# Designing a minibinder against a luciferase family oxidoreductase

The target is a group 1 luciferase family oxidoreductase, possibly a single domain of it.

Target sequence: MELSIVDLSPVPDGGTATEAYSNTATAAQQAERLGYSRFWVAEHHGMAHSLAGTTPEVLLGHLAAETDSIRLGSGAVLLNHYSPFKVAELFGTLDGLAPGRIDAGLGRANGSPAVDRALGTDRRVENPDKDHAEKITAVEGVIE

Starting binder: RFRIYSFDDPDDVADLADDNDIVLYRGPDGGFAIAVPNRGVVKVPPDDDDDAVLEEELDPEVQRELRESKPLIRELFRDLR

The two are predicted to dock like this:
Amino acid sequence: MELSIVDLSPVPDGGTATEAYSNTATAAQQAERLGYSRFWVAEHHGMAHSLAGTTPEVLLGHLAAETDSIRLGSGAVLLNHYSPFKVAELFGTLDGLAPGRIDAGLGRANGSPAVDRALGTDRRVENPDKDHAEKITAVEGVIE
Amino acid sequence: RFRIYSFDDPDDVADLADDNDIVLYRGPDGGFAIAVPNRGVVKVPPDDDDDAVLEEELDPEVQRELRESKPLIRELFRDLR
């Protein structure tokens, strides 16, 4: 049985987002040293005082440079906030930075209506299950 | 090439666990949660006795694995306080 960790980049009490990201990088390095199989980073919006992890693709790029062998991934990039083509491009970039180590976790969560409006993703989806499946297929199609 | 995983709910760490994985969740409360195969998520409050997690109603094999992994879990979170 293997150990993995999902890090939400929590902000310490009285602390900052900078500290949250530094702690995430330390966690990834320690997980690697201790023999963990995978390190996942999450995506949340509108919770900046508690969770600094809004942009997993950027943070994973940093973690790729700070680790040597542990698998790194998103748990998860929220497809509602991206085009599938852009998602394929960003994970292709990450794979180039850390060949063979990237796990592309793709999810479908929404934030509050105000958060979704701020992100420009507050459109109604007629069939959420079908929409999510189509986005996954589109990402796969761009990868070829 | 990178591997693709599909999740229904990004807050559901159980979706990240497969048949052979235990997934630790480092979240906003300063504690952690443990996702185990076919069981869901068990929350561990910050600074609590890890033995409380092992007394949850888990399969004996999963409970043994958590107990054996406990030193690695404690070492990881000790440095992240």

All structures and effects here are computed, not measured, and come from comparing predicted interfaces.

## Candidate 1

What do R26M, in the binder's second strand, and E65M, in its second helix, do?

Result: Predicted binding is about the same, so the starting binder stays. Binder Arg26 makes a salt bridge with target Asp7 and backbone hydrogen bonds with Val6 and Leu8, whereas methionine only grazes Leu8. Binder Met65 trades target Met1 for Leu3 and Gly35. New hydrogen bonds elsewhere may offset the lost contacts.

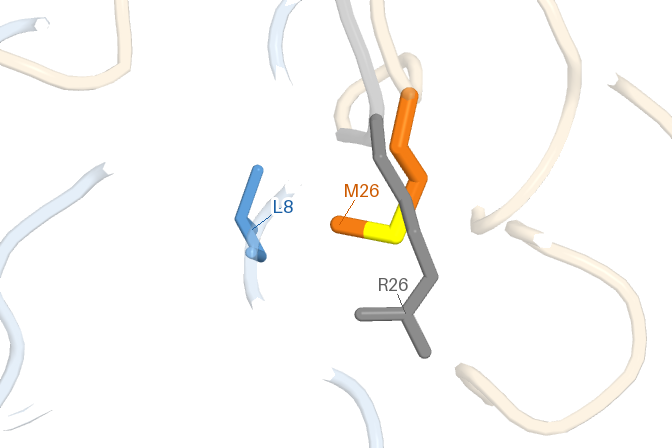
R26M near target Leu8, with the old binder laid onto the new pose, the old side chain gray, the new one orange and target residues blue. The close-ups each come from a single predicted structure, whose polar contacts are dashed; the discussion ignores those that don't recur across predictions.

## Candidate 2

How does the binder take L24F in the second strand and L80M in the second helix?

Result: There is no clear predicted change, and neither is kept. Binder Phe24 preserves the backbone bonds to target Ser4 and Val6 but leaves Ile5. Binder Met80 exchanges target Thr26 for Asn23. Both stay hydrophobic, perhaps explaining the tolerance.

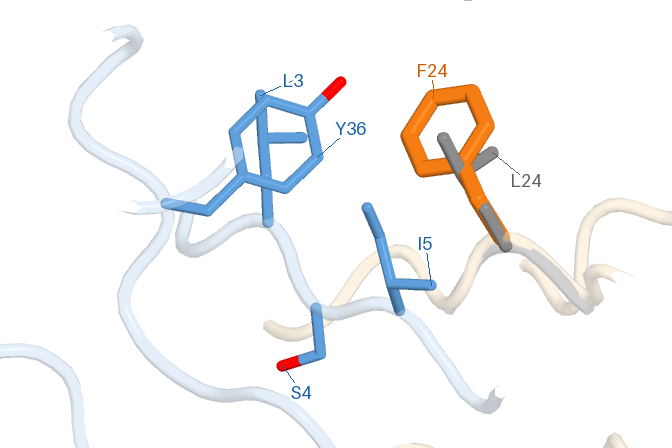
L24F with target Leu3, Ser4, Ile5 and Tyr36.

## Candidate 3

What happens with F2M near the N-terminus, D21E and L24I in the second strand, and L72R in the second helix?

Result: A predicted gain makes this the best design so far. Binder Arg72 hydrogen-bonds to the backbone of target Leu34 and Gly35, which leucine's side chain cannot do. The binder's longer Glu21 keeps the salt bridge to target Arg38 and adds a hydrogen bond to Ser4. Binder Met2 stays against target Phe91, Ile102 and Ile143, while binder Ile24 retains the strand pairing. The new polar bonds may help, but no replacement is isolated.

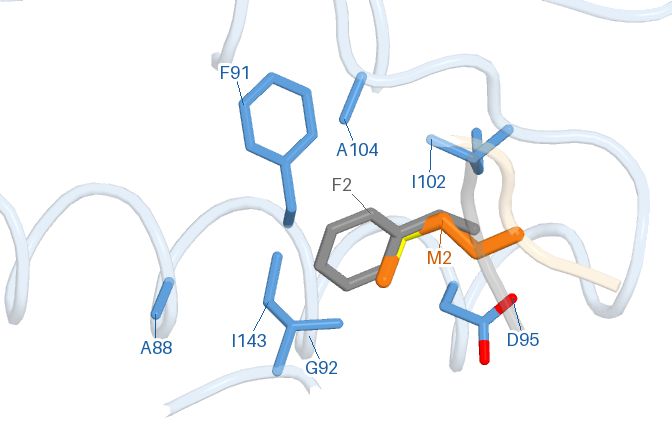
F2M among target Phe91, Asp95, Ile102, Ala104 and Ile143.

## Candidate 4

What comes of the hydrophobic replacements E21L, I24M and E65I?

Result: Predicted binding holds level, and none is adopted. Binder Leu21 gives up the salt bridge to target Arg38 and pairs its backbone with Glu2 and Ser4, while binder Met24 loses its own backbone bonds. Binder Ile65 still meets target Met1. Binder Asp18 now bridges to target Arg38, possibly compensating.

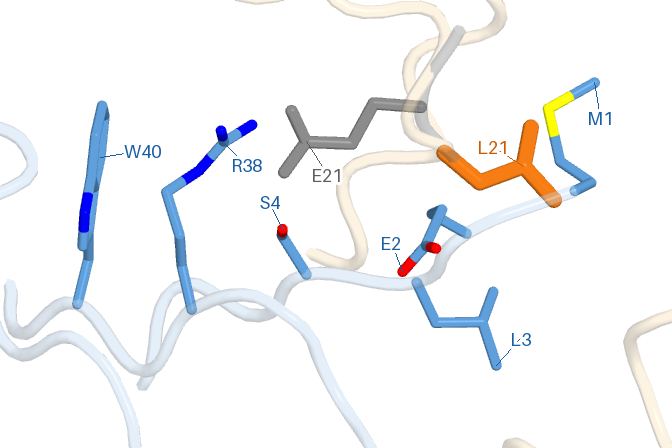
E21L with target Met1, Glu2, Leu3, Ser4 and Arg38.

## Candidate 5

What about Y5E in the first strand, with V23Y, I24V and G27K in the second?

Result: The candidate is predicted to bind worse and is dropped. It cannot be placed reliably on the target, so its contacts offer no explanation. Binder Tyr5 had rested against target Arg38, Trp40 and Asp103. Putting a negative charge near Asp103 in place of that ring is one possible cause.

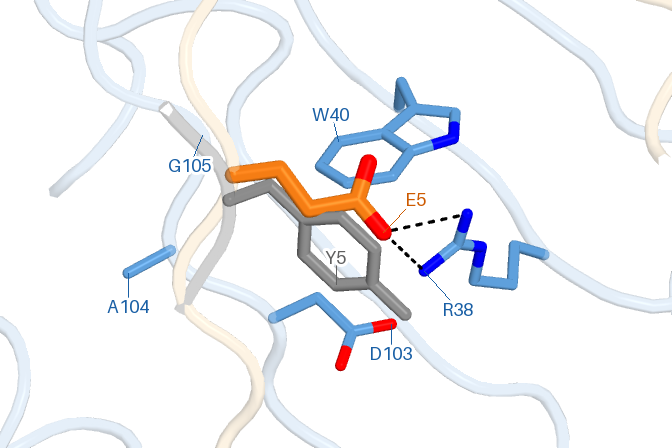
Y5E with target Arg38, Trp40 and Asp103.

## Candidate 6

How do R3K, S6P and F7L in the first strand combine with Y25E in the second?

Result: The prediction hardly moves, so the best design so far stands. Binder Lys3 loses the backbone bond to target Ile102 but avoids arginine's closeness to the like charges of Arg38 and Arg71. Binder Pro6 and Leu7 keep their predecessors' contacts, and binder Glu25 adds target Leu8. These small trades may cancel.

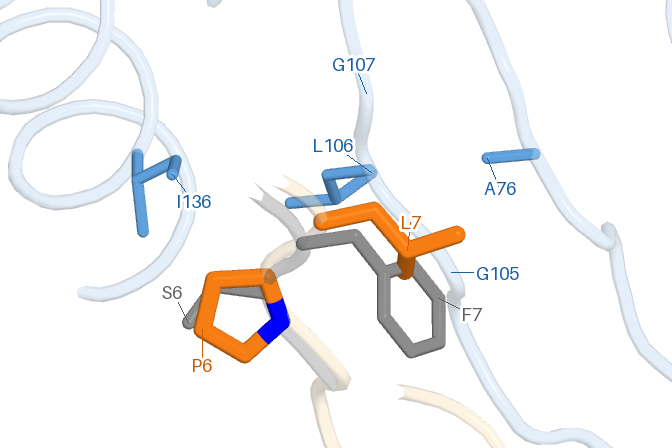
F7L and S6P with target Ala76, Gly105, Leu106 and Ile136.

## Candidate 7

What follows from N20R, in the loop before the second strand, and L76F in the second helix?

Result: This candidate is predicted to bind better and becomes the best design so far. Binder Phe76 keeps leucine's contacts with target Ala27, Gln30, Ala31 and Tyr36, and also reaches Ile5. Binder Arg20 simply retains a backbone bond to target Glu2. Fuller filling of a largely hydrophobic pocket is the likelier explanation, though the pair is not separated.

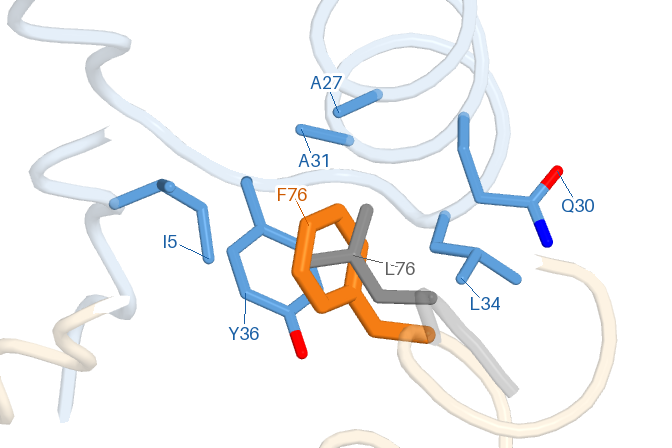
L76F among target Ile5, Ala27, Gln30, Ala31 and Tyr36.

## Candidate 8

Where does I22M in the second strand lead, alongside E65Q, I73F and L80F in the second helix?

Result: It leads to a predicted loss, and all are discarded. Binder Met22 and Gln65 keep the old contacts, binder Phe73 gains a backbone bond to target Tyr36, and binder Phe80 spreads onto target Asn23 and Gln30. Binder Ile24 slips off target Leu3, but the contacts do not really explain the loss.

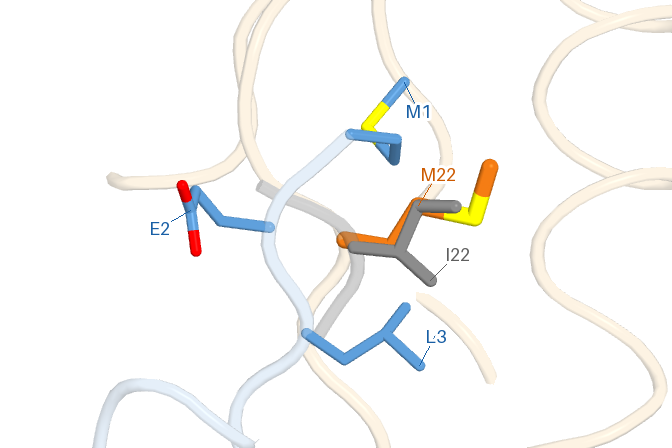
I22M with target Met1, Glu2 and Leu3.

## Candidate 9

What is the effect of Y5F and Y25E in the strands, with F77I and L80V in the second helix?

Result: A large predicted gain makes this the best design so far. Without tyrosine's hydroxyl, binder Phe5 lies against target Arg38 instead of hydrogen-bonding to it, and still meets Trp40 and Asp103. Binder Glu25 adds target Leu8, as it did in the neutral candidate 6. Binder Val80 shifts from target Thr26 to Gln30, and binder position 77 has no lasting contact before or after.

Elsewhere, binder Arg3 gains a salt bridge to target Asp103 and binder Asp11 a hydrogen bond to target His44. The first strand may sit better, but the credit belongs to the set.

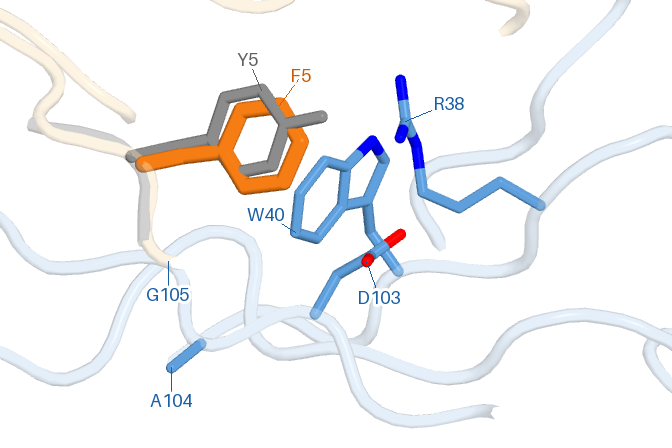
Y5F with target Arg38, Trp40 and Asp103.

## Candidate 10

How does the second strand respond to V23Q and R26N?

Result: The binder is predicted to bind worse, and neither replacement stays. Binder Gln23 only brushes target Ser4 and Val6, where valine sat snugly. Binder Asn26 turns the salt bridge with target Asp7 into a hydrogen bond and loses the backbone bond to Leu8. Either change could loosen the strand.

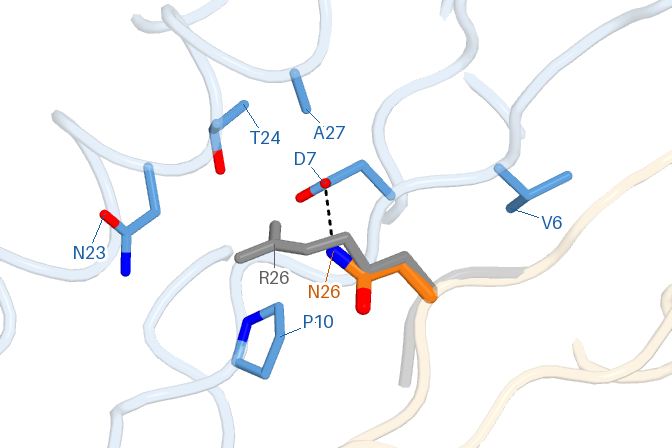
R26N with target Val6, Asp7 and Pro10.

## Candidate 11

What do R3Y and I22K in the strands, P37W in a loop and S69F in the second helix bring?

Result: They bring a large predicted loss and are set aside. Binder Tyr3 cannot form the salt bridge to target Asp103. Binder Lys22 and Trp37 both lose contact with target Met1, which binder Phe69 picks up. The missing bridge and a charge beside the target's hydrophobic Leu3 are plausible costs.

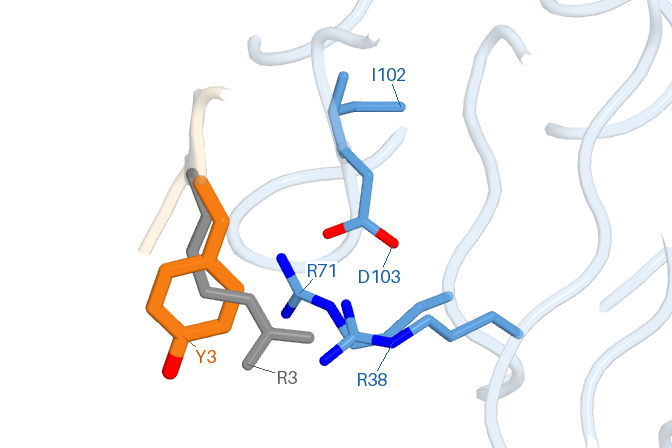
R3Y with target Arg38, Arg71, Ile102 and Asp103.

## Candidate 12

What happens with P10M, in the loop after the first strand, and I24V in the second strand?

Result: No clear predicted gain or loss appears, so neither is kept. Binder Met10 reaches beyond target Ala76 to Leu78 and Gly107, and bonds to the backbone of Arg108. Binder Val24 behaves like isoleucine. Lost hydrogen bonds, from binder Asp11 to target His44 and binder Arg72 to target Leu34, may cancel the additions.

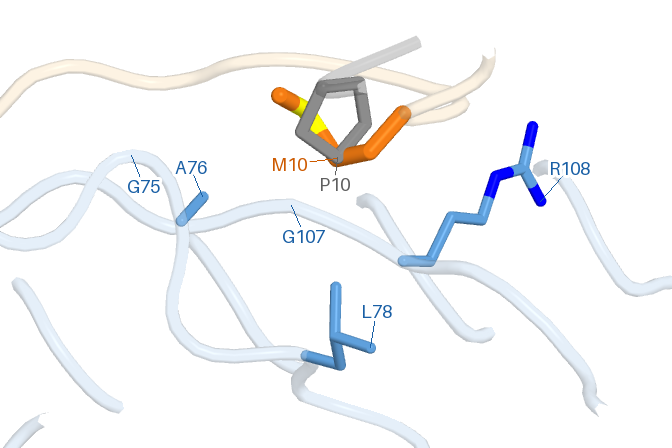
P10M with target Ala76, Leu78, Gly107 and Arg108.

## Candidate 13

How do the loop replacements R1S, D18E and R20N fare?

Result: They give a predicted gain, and this is now the best design so far. Binder Glu18, a carbon longer than aspartate, forms a salt bridge with target Arg38 that Asp18 was not holding. Binder Ser1 loses a backbone bond to target Arg71, while binder Asn20 restores the starting residue and still pairs with target Glu2. The bridge may help, as may shedding positive charge near the target's arginines.

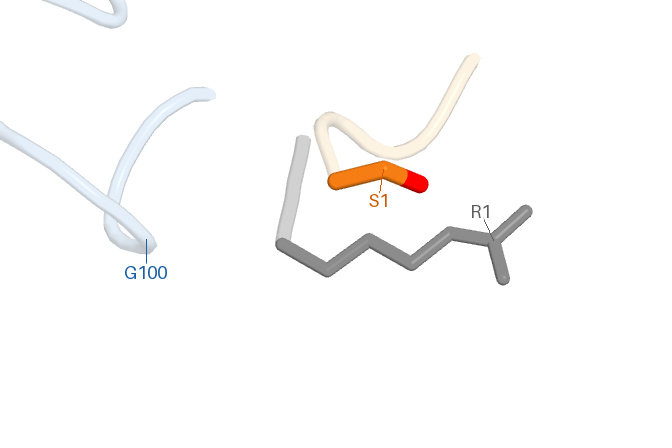
R1S near target Gly100.

## Candidate 14

What do F7L in the first strand and G27M in the second do together?

Result: The pair is predicted to bind worse and is not kept. Binder Leu7 retains the backbone bond to target Leu106 but trades Trp40 and Gly105 for Ala76. Binder Met27 only skims target Pro10, and binder Val23 loses its hold on target Ser4 and Val6. F7L was tolerated in candidate 6, so the cost may depend on its surroundings or come from replacing glycine.

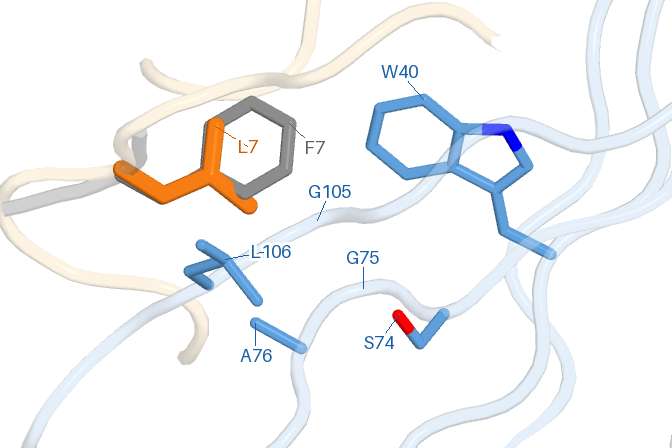
F7L with target Trp40, Ala76, Gly105 and Leu106.

## Candidate 15

What comes of S6W in the first strand, with E21H, I22M and R26N in the second?

Result: The outcome is a predicted loss, leaving the best design so far unchanged. Binder His21 and Asn26 make hydrogen bonds where there were salt bridges, to target Arg38 and Asp7 respectively. Binder Trp6 settles against target Ile136, and binder Met22 matches isoleucine's contacts. Weaker charge pairing may contribute.

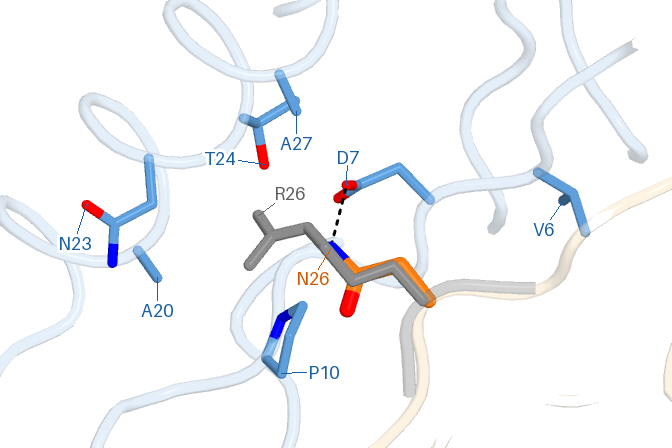
R26N with target Val6, Asp7, Pro10 and Asn23.

## Candidate 16

How does F7L fare with D8E in the adjoining loop and I22L in the second strand?

Result: Again the binder is predicted to bind worse, so none carries forward. Binder Leu7 leaves target Trp40 and Gly105, binder Glu8 loses aspartate's faint contact with target Arg108, and binder Leu22 mirrors isoleucine. Binder Arg3 also drops its backbone bond to target Ile102, suggesting a less well seated first strand.

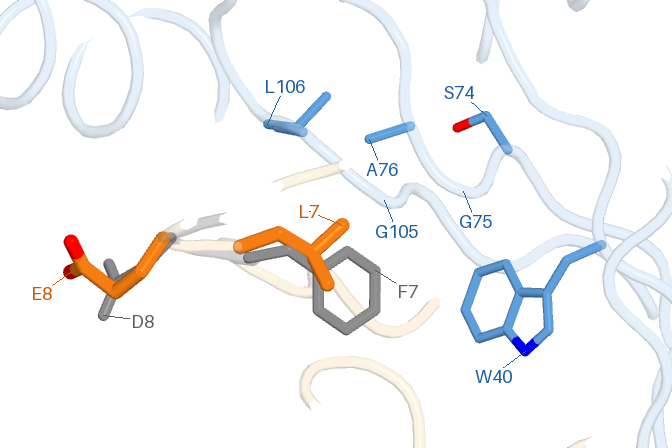
F7L and D8E with target Trp40, Ala76, Gly105 and Leu106.

## Candidate 17

What follows from R3Q, V23H and G27F in the strands, plus R72W in the second helix?

Result: A large predicted loss follows, and the candidate is dropped. Binder Gln3 forfeits the salt bridge to target Asp103, and binder Trp72 loses the hydrogen bonds to the backbone of target Leu34 and Gly35. Binder His23 keeps valine's contacts, while binder Phe27 hardly meets the target. Binder Arg26 also loses its backbone bond to target Leu8, so the cost is probably shared.

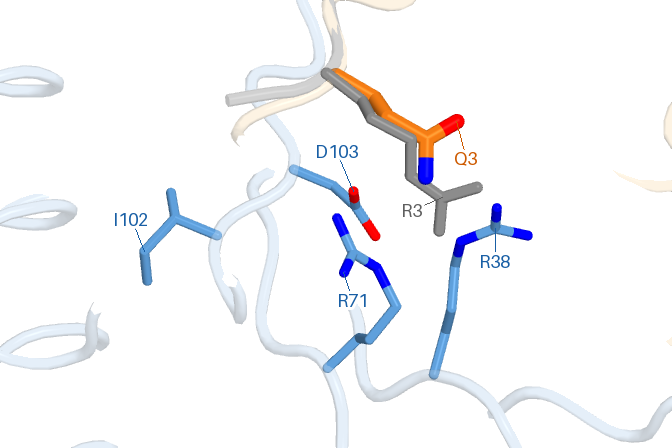
R3Q with target Arg38, Arg71, Ile102 and Asp103.

## Candidate 18

What is the effect of F5Y, E21P and R26M in the strands, with E75D in the second helix?

Result: This candidate is predicted to bind far worse and is not adopted. Binder Tyr5 regains its hydrogen bond to target Arg38, but binder Pro21, Met26 and Asp75 lose salt bridges to target Arg38, Asp7 and Arg33 respectively. The bridge from binder Glu18 goes too. R26M was tolerated in candidate 1, so the accumulated losses, or proline's strain on the strand, are likelier causes than that replacement alone.

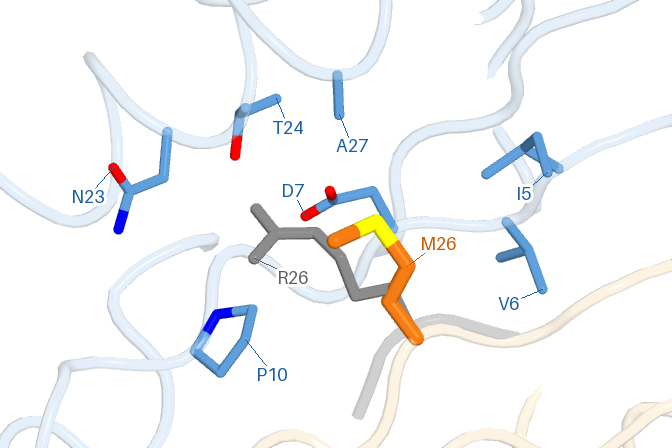
R26M with target Ile5, Val6, Asp7 and Ala27.

## The final design

Candidate 13 is the overall best, carrying the changes from candidates 3, 7 and 9 as well. It has a confidently modelled interface and is predicted to bind far better than the starting binder.

Final sequence: SMRIFSFDDPDDVADLAEDNEIVIERGPDGGFAIAVPNRGVVKVPPDDDDDAVLEEELDPEVQRELRESKPRIREFIRDVR

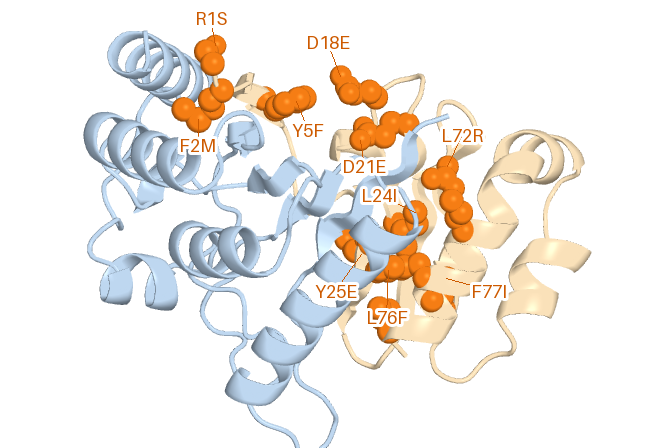
The final complex, with the target pale blue, the binder pale orange and side chains that differ from the start as orange spheres.

## What this target wants

The predictions favor two binder strands paired by backbone hydrogen bonds with the target, one along Ile102 to Leu106 and the other along Glu2 to Leu8, plus a helix covering Ala27 to Tyr36. Because replacements always came in groups, preferences at single positions are inferences.

In and around the binder's first strand, the favored residues are a hydrophobic Met2, Arg3 to pair with target Asp103, and phenylalanines at 5 and 7 against target Trp40. Around the second, they are glutamates at 18 and 21 for target Arg38, β-branched Ile22 and Val23, and Arg26 for target Asp7. Binder position 24 accepts several hydrophobic side chains. On the helix, the predictions favor Arg72 to bond with the target backbone, Glu75 for target Arg33, Phe76 to reach target Ile5, and a compact Val80.

They disfavor uncharged residues at binder position 3 and giving up several salt bridges at once. Every candidate that replaces binder Ile22, Val23 or Gly27 is also predicted to bind worse, so those are best left alone.